Antibody Fv substitutions against an Oceanispirochaeta thioredoxin family protein

Target, a thioredoxin family protein from Oceanispirochaeta: MIKLTELNDNESLKAMEHGDFSEEILNSAPYVIVIMTQSWCPDWIAQRSVLATMTGRDDLKVYYLEYDKKEYRSDFTYFKETNFSNSLIPYLRYYKNGKFEIDNNFGSRRRINNWLKA

Starting Fv: VH: QVQLQQSAAELARPGASVKMSCKASGYTSSISSFHWIKQRPGQGLEWIGYIFIDFGITEYNQKFRDKTTLTADKSSSTAYMQLSSLTSEDSAVYYCARRDLEGTRHFYWGQGTLVTVSA VL: QAVVTQESALTTSPGETVTLTCRSSTGAVAGGHYLNWVQEKPDHLFTGLIGGRSNRGPGVPARFSGSLIGDKAALTITGAQTEDEAIYFCALSIGSLWVFGGGTKLTVL

Predicted structure:
């Protein structure tokens, strides 16, 4: 199964301060997905289930943040909506070799596998 | 309405340490980073690092990592910077500058703290 | 390490439009970079003019605007005034760092 790593407060604050996720996050694997979401969201629960059914890979890391649980939830909402122009959850950003490629609000198995083949 | 008050000028000898402060006042609902910037006479600006007071989380310019220590006191809304092992090259004005994570995200500047290192 | 480059000096006249630029050695300024512009007036009086990418700070005159022009950040003063004579620094957020440019001395004659 694909394992999820929670973003810590240091990395979340750095992203807000600098406008995107740090090189430590984005260069941690050839393929990186960062998921910005809220813990109550039914689509986020479904997204976790999709990832749990997919075979894990050493070249893919998936990070998540449930920002509704954080002291900085208002600031992070503002950051996501103004910097990434996305007001929906979950919000997924896909990076290849540290560079942003695509985004969406739900990563089906087919969509993720197609991105990994490209 | 955010105001930054920096501590008074410092006169120090080579090899000593100094610690300066930057106290924020006024209302804000946003989490803010407190940056420190060095300006030597007739020189441009060098970014030293920042601290998030509420979290104690810091980032440093590696040039200053062994020279500077950033700390904070959340209860008094005060950021601190300590300079260690002072040399004449550390003689400068040191500014604190605040950026909110929401809103315009521009820098609110303090008035600066002059540090003079002389034998 | 990243170097942020600005014109060393520019001269303009009252009423004219002048554009200051800011370039990163790491490539185009577009994308995830935050762009800040700061004005330094005599006696080390620093004022943040532009934050985020193009957001004017409170009380900053509307003649100041921030933008992207090609691969660079730009500060445009539309209808320069004599009190705009100052040094202007850009600051870019690059990776886990903030990098200030060398500053542009603007003379208004």
């Amino acid at each position: 199964m694909i394992k999820l790593t929670e973003l810590n407060d240091n990395e979340s604050l750095k992203a807000m301060e600098h406008g995107d996720f740090s090189e430590e996050i984005l260069n941690s694997a050839p393929y990186v997905i960062v998921i910005m979401t809220q813990s109550w969201c039914p689509d986020w629960i479904a997204q976790r289930s999709v990832l749990a059914t997919m075979t894990g890979r050493d070249d893919l890391k998936v990070y998540y943040l449930e920002y509704d649980k954080k002291e900085y939830r208002s600031d992070f909402t503002y950051f996501k909506e103004t910097n990434f122009s996305n007001s929906l959850i979950p919000y997924l950003r896909y990076y290849k070799n540290g560079k942003f490629e695509i985004d969406n609000n739900f990563g089906s198995r087919r969509r993720i596998n197609n991105w990994l083949k490209a | 309405q955010v105001q930054l008050q920096q501590s008074a000028a410092e006169l120090a000898r080579p090899g000593a340490s100094v610690k300066m402060s930057c106290k924020a006042s006024g209302y804000t609902s946003s989490i803010s980073s407190f940056h420190w910037i060095k300006q030597r006479p007739g020189q441009g600006l060098e970014w030293i690092g920042y601290i998030f007071i509420d979290f104690g989380i810091t980032e440093y310019n590696q040039k200053f990592r062994d020279k500077t220590t950033l700390t904070a006191d959340k209860s008094s809304s005060t950021a601190y910077m300590q300079l260690s092992s002072l040399t004449s090259e550390d003689s400068a004005v040191y500014y604190c500058a605040r950026r909110d994570l929401e809103g315009t995200r521009h820098f609110y500047w303090g008035q600066g703290t002059l540090v003079t290192v002389s034998a | 390490q990243a170097v942020v480059t600005q014109e060393s000096a520019l001269t303009t006249s009252p009423g004219e439009t002048v554009t200051l630029t800011c370039r990163s050695s790491t490539g185009a300024v577009a994308g995830g970079h935050y762009l800040n512009w700061v004005q330094e007036k005599p006696d080390h009086l620093f004022t943040g003019l532009i934050g985020g990418r193009s957001n004017r700070g409170p009380g900053v005159p509307a003649r100041f605007s921030g933008s992207l022009i090609g691969d660079k950040a730009a500060l445009t003063i539309t209808g320069a005034q004599t009190e705009d004579e100052a040094i202007y620094f850009c600051a870019l957020s690059i990776g886990s760092l903030w990098v200030f440019g060398g500053g542009t001395k603007l003379t208004v004659l």

The site had two main parts. Target Leu13, Glu17 and His18 lay on a helix that met several aromatic side chains of the antibody, while a second helical stretch, from target Asp75 to Asn83, faced mostly the first and third heavy-chain CDR loops. Numbering is sequential along each chain and follows no antibody scheme. All structures and binding outcomes here came from computation, not experiment. Each trial was made on the best design so far, called the template.

The first trial changed heavy-chain isoleucine 31 to lysine, phenylalanine 52 to glutamine and phenylalanine 55 to glutamate. The variant was predicted to be strongly affinity-lowering. Between them, the original side chains had rested against target Leu13, Glu17, Glu71, Tyr72 and Asp75. The variant could not be placed reliably, so its contacts were unknown. Making a hydrophobic cluster polar plausibly removed needed packing, though no single substitution could be blamed.

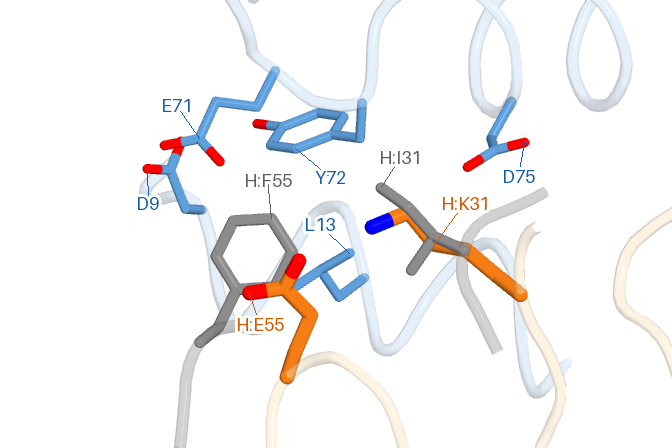
Heavy-chain isoleucine 31 to lysine and phenylalanine 55 to glutamate, with old side chains gray, new ones orange, and target residues including Leu13, Tyr72 and Asp75 blue. Dashes in these pictures mark polar contacts in a single prediction; the description keeps to bonds found in a majority of the models.

Next came heavy-chain tyrosine 50 to phenylalanine, phenylalanine 55 to leucine and arginine 99 to glycine. Judged against the template, these conferred greatly diminished predicted binding. Heavy-chain Tyr50 had hydrogen-bonded to target His18, Phe55 had covered target Leu13, Glu71 and Tyr72, and Arg99 had formed a salt bridge with target Glu17. No dependable binding geometry emerged. Losing a hydroxyl, a ring and a whole side chain together may have left too little support.

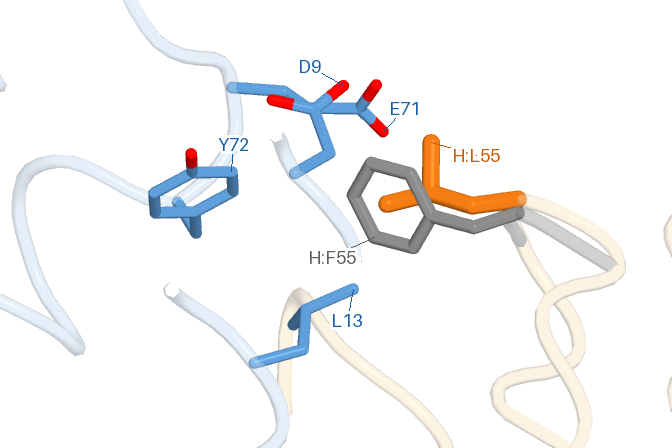
Heavy-chain phenylalanine 55 to leucine, overlaid on the template's pose near target Leu13, Glu71 and Tyr72.

Light-chain serine 93 to asparagine was then tried alone. Modelled binding was severely impaired. The serine had sat against target His18 and hydrogen-bonded to its backbone. A larger amide may have fitted poorly there, but the variant's position was too uncertain to confirm that.

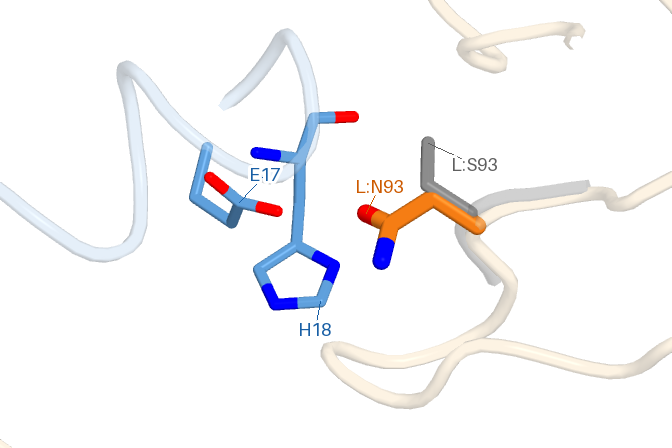
Light-chain serine 93 to asparagine, overlaid on the template's pose beside target Glu17 and His18.

The following trial combined heavy-chain isoleucine 57 to tyrosine and arginine 99 to leucine with light-chain serine 96 to glutamate. This variant was computed to be affinity-enhancing and became the template. Light-chain Glu96 formed a salt bridge with target Lys14, which the serine had only grazed. Heavy-chain Tyr57 lay against target Asn10 and Lys14, where isoleucine had met Asp9 and Asn10. Heavy-chain Leu99 gave up the salt bridge to target Glu17 but still packed against it, so that bridge was dispensable in this combination. The new charge pair may have helped, although its share was not isolated.

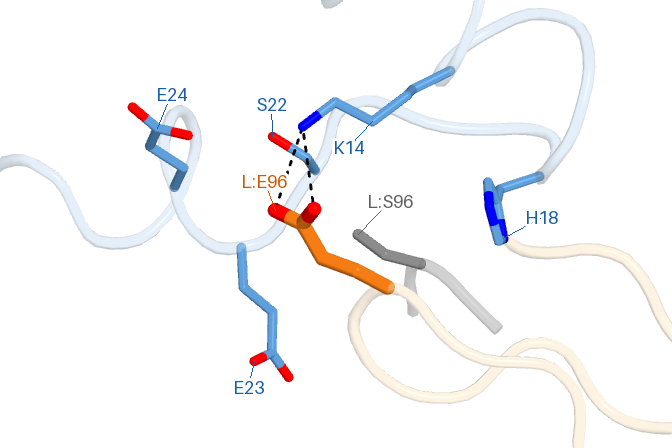
Light-chain serine 96 to glutamate, with target Lys14, His18 and Ser22.

Heavy-chain glycine 103 to leucine was paired with arginine 105 to methionine. Relative to the template, the pair was predicted to weaken binding sharply. The glycine's backbone hydrogen bond to target Tyr78 and the arginine's hydrogen bond to target Thr82 both disappeared. Leucine hardly reached Tyr78, while methionine leaned on it. Nonpolar contact apparently made a poor replacement for those bonds, and the loop may also have needed glycine's flexibility.

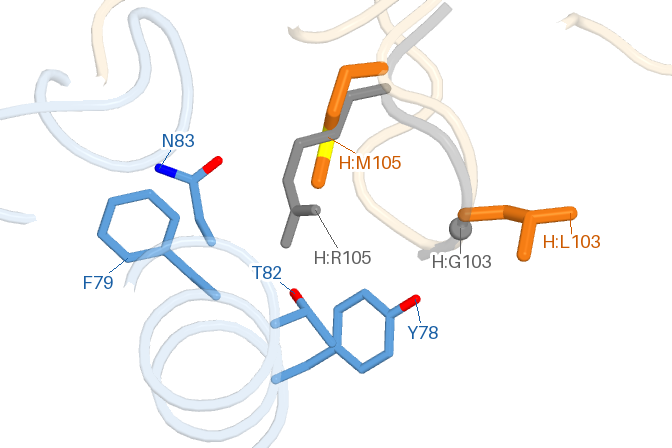
Heavy-chain glycine 103 to leucine and arginine 105 to methionine, near target Tyr78, Thr82 and Asn83.

Another trial made heavy-chain tyrosine 50 to tryptophan together with light-chain histidine 33 to lysine and tryptophan 98 to leucine. Expected binding was badly impaired, and no trustworthy complex resulted. In the template, heavy-chain Tyr50 and light-chain His33 had both pressed against target His18, with His33 also contacting target Asp20 and the backbone of Phe21. Light-chain Trp98 had made only marginal contact. Reshaping three neighbours of His18 at once probably spoiled its fit.

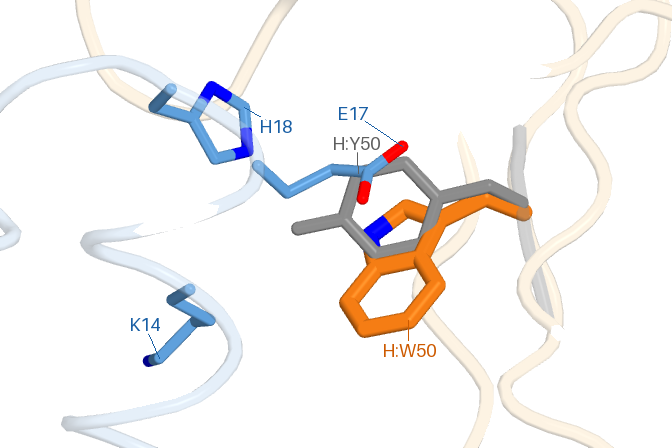
Heavy-chain tyrosine 50 to tryptophan, overlaid on the template's pose with target Lys14, Glu17 and His18.

Heavy-chain tyrosine 57 to proline came with light-chain leucine 97 to glutamate. The prediction classed this variant as affinity-enhancing, and both substitutions were carried forward. Proline kept the packing against target Asn10 and Lys14 and added Leu13, though that contact did not appear in every later model. Light-chain position 97 only brushed target His18 before and after. Elsewhere, heavy-chain Arg105 gained contact with target Asn83. These small shifts did not clearly explain the gain.

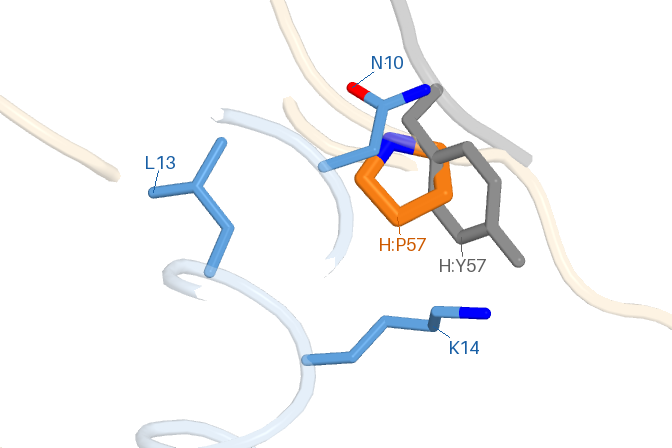
Heavy-chain tyrosine 57 to proline, with target Asn10, Leu13 and Lys14.

Heavy-chain glutamate 102 to lysine followed on its own. Judged against the template, it conferred improved predicted binding and was kept. Glutamate had made a backbone hydrogen bond to target Tyr78, but had also held a negative charge close to target Asp75. Lysine formed a salt bridge with that aspartate. Turning repulsion into attraction was the likely reason for the gain.

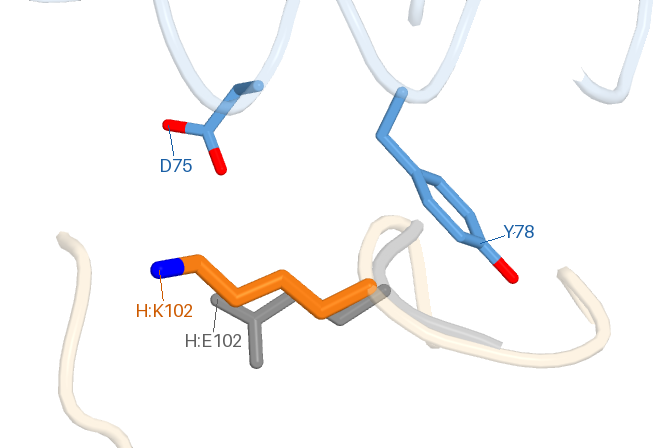
Heavy-chain glutamate 102 to lysine, with target Asp75 and Tyr78.

Heavy-chain serine 30 to glycine was then combined with light-chain serine 93 to asparagine. Computed binding was impaired. Heavy-chain position 30 had little contact either way, and on this template the asparagine retained serine's hydrogen bond and packing with target His18. Nearby, heavy-chain Ser29 and Gly103 lost hydrogen bonds to target Asp75 and Tyr78, respectively, while heavy-chain Lys102 gained one to Tyr78. The contacts left the cause unclear.

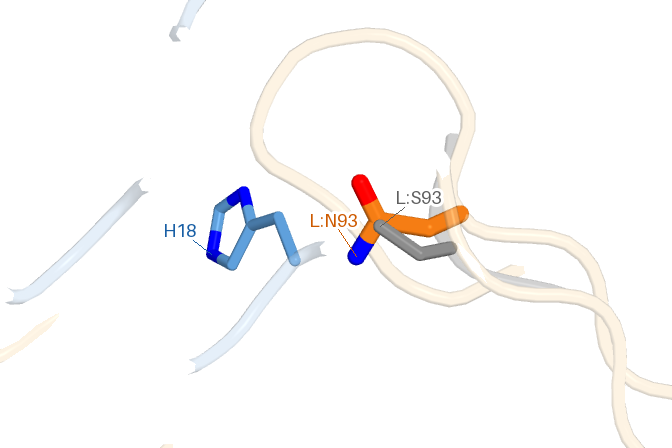
Light-chain serine 93 to asparagine, beside target His18.

The next variant carried heavy-chain proline 57 to tyrosine and light-chain serine 93 to asparagine. It was predicted to be affinity-lowering. Tyrosine touched target Asn10 but lost proline's contact with Lys14, and the asparagine again kept its hold on target His18. Light-chain Tyr34 also stopped packing against target Met16, and heavy-chain Ser29 lost its bond to target Asp75. Either substitution could have contributed.

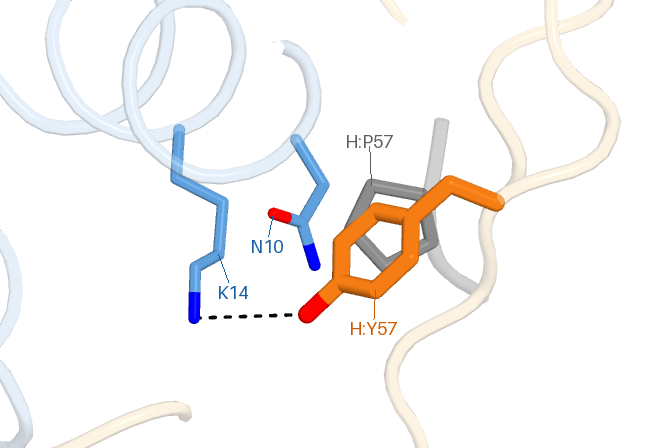
Heavy-chain proline 57 to tyrosine, with target Asn10 and Lys14.

Heavy-chain phenylalanine 52 to leucine was tested singly. Compared with the template, it gave diminished modelled binding. The ring had spanned target Leu13 and Glu17, one helical turn apart, whereas leucine reached only Leu13. Hydrophobicity alone therefore seemed insufficient, and the breadth of the ring probably mattered.

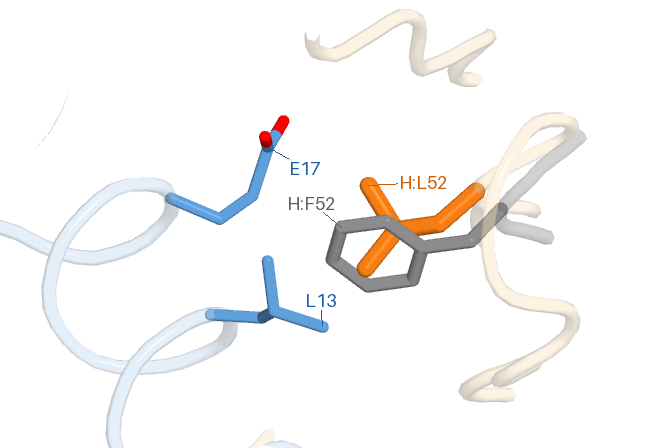
Heavy-chain phenylalanine 52 to leucine, with target Leu13 and Glu17.

Under light-chain glycine 95 to asparagine, predicted binding was roughly preserved, and the template stayed as it was. Both residues merely skimmed the target near Glu23. Neighbouring light-chain Glu96 gained a hydrogen bond to target Ser22 but also approached the like charge of target Glu11, effects that may have cancelled.

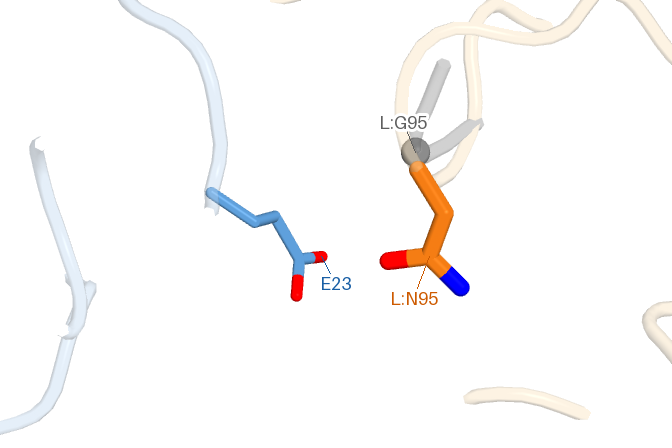
Light-chain glycine 95 to asparagine, near target Glu23.

Heavy-chain phenylalanine 52 to glutamate was tried with light-chain histidine 33 to arginine and tyrosine 34 to leucine. The variant was computed to be strongly affinity-lowering and found no convincing placement. Light-chain Tyr34 had lain along target Met16 through Gly19 and hydrogen-bonded to the Met16 backbone. All three substitutions removed rings from around this stretch, and one put an acid where phenylalanine had touched target Glu17. Lost packing and charge repulsion were both plausible causes.

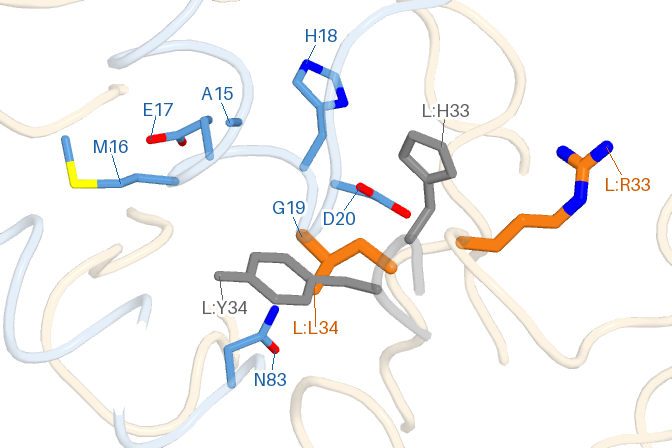
Light-chain histidine 33 to arginine and tyrosine 34 to leucine, overlaid on the template's pose near target Met16, His18 and Asp20.

Light-chain tyrosine 34 to glutamate was paired with serine 93 to asparagine. Against the template, the pair was expected to bind less well. Glutamate kept the backbone hydrogen bond and packing with target His18 but lost tyrosine's contacts with Met16, Glu17 and Gly19. The asparagine preserved serine's contacts, while heavy-chain Arg105 shifted from target Thr82 to the backbone of Met16 and Glu17. The missing ring offered a reasonable explanation, though every variant containing this asparagine had fared worse.

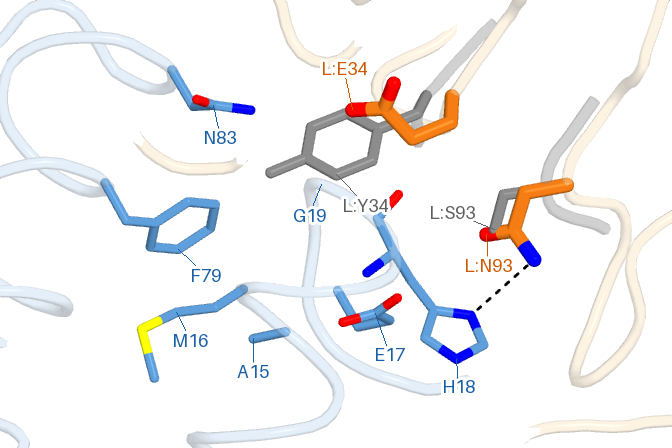
Light-chain tyrosine 34 to glutamate and serine 93 to asparagine, with target Met16, Glu17, His18 and Gly19.

The best design carried heavy-chain Pro57, Leu99 and Lys102 with light-chain Glu96 and Glu97. It was predicted to bind far better than the start, with a confidently modelled interface.

Its sequence: VH: QVQLQQSAAELARPGASVKMSCKASGYTSSISSFHWIKQRPGQGLEWIGYIFIDFGPTEYNQKFRDKTTLTADKSSSTAYMQLSSLTSEDSAVYYCARLDLKGTRHFYWGQGTLVTVSA VL: QAVVTQESALTTSPGETVTLTCRSSTGAVAGGHYLNWVQEKPDHLFTGLIGGRSNRGPGVPARFSGSLIGDKAALTITGAQTEDEAIYFCALSIGEEWVFGGGTKLTVL

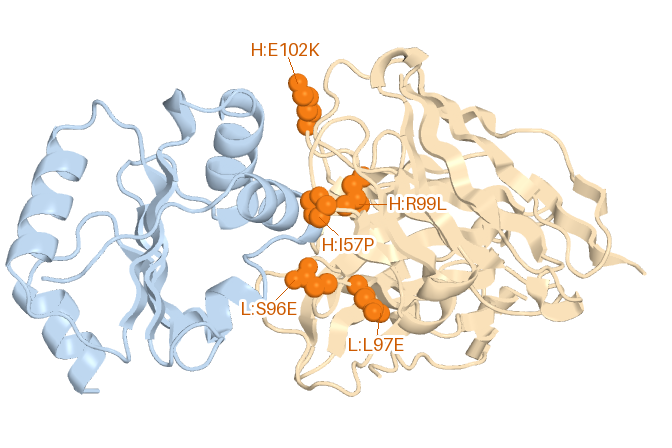
The whole final complex, with the target pale blue, the binder pale orange and side chains that differ from the start as orange spheres.

Overall, the predictions favored rings around the target helix bearing Leu13, Glu17 and His18: heavy-chain Tyr50, Phe52 and Phe55, and light-chain His33 and Tyr34. Of these, only Phe52 was tested alone. Target Glu17 kept hydrogen bonds from heavy-chain Ser33 and His35, with a leucine accepted beside it at heavy-chain 99. The favored charges were complementary, most clearly lysine at heavy-chain 102 opposite target Asp75. Glutamate at light-chain 96, facing target Lys14, and a compact proline at heavy-chain 57 were favored as parts of combinations.

The predictions disfavored asparagine in place of the small serine at light-chain 93 and leucine at heavy-chain 52. They also went against combinations that made the hydrophobic cluster over target Leu13 polar, or that traded the hydrogen bonds of heavy-chain Gly103 and Arg105 for nonpolar bulk.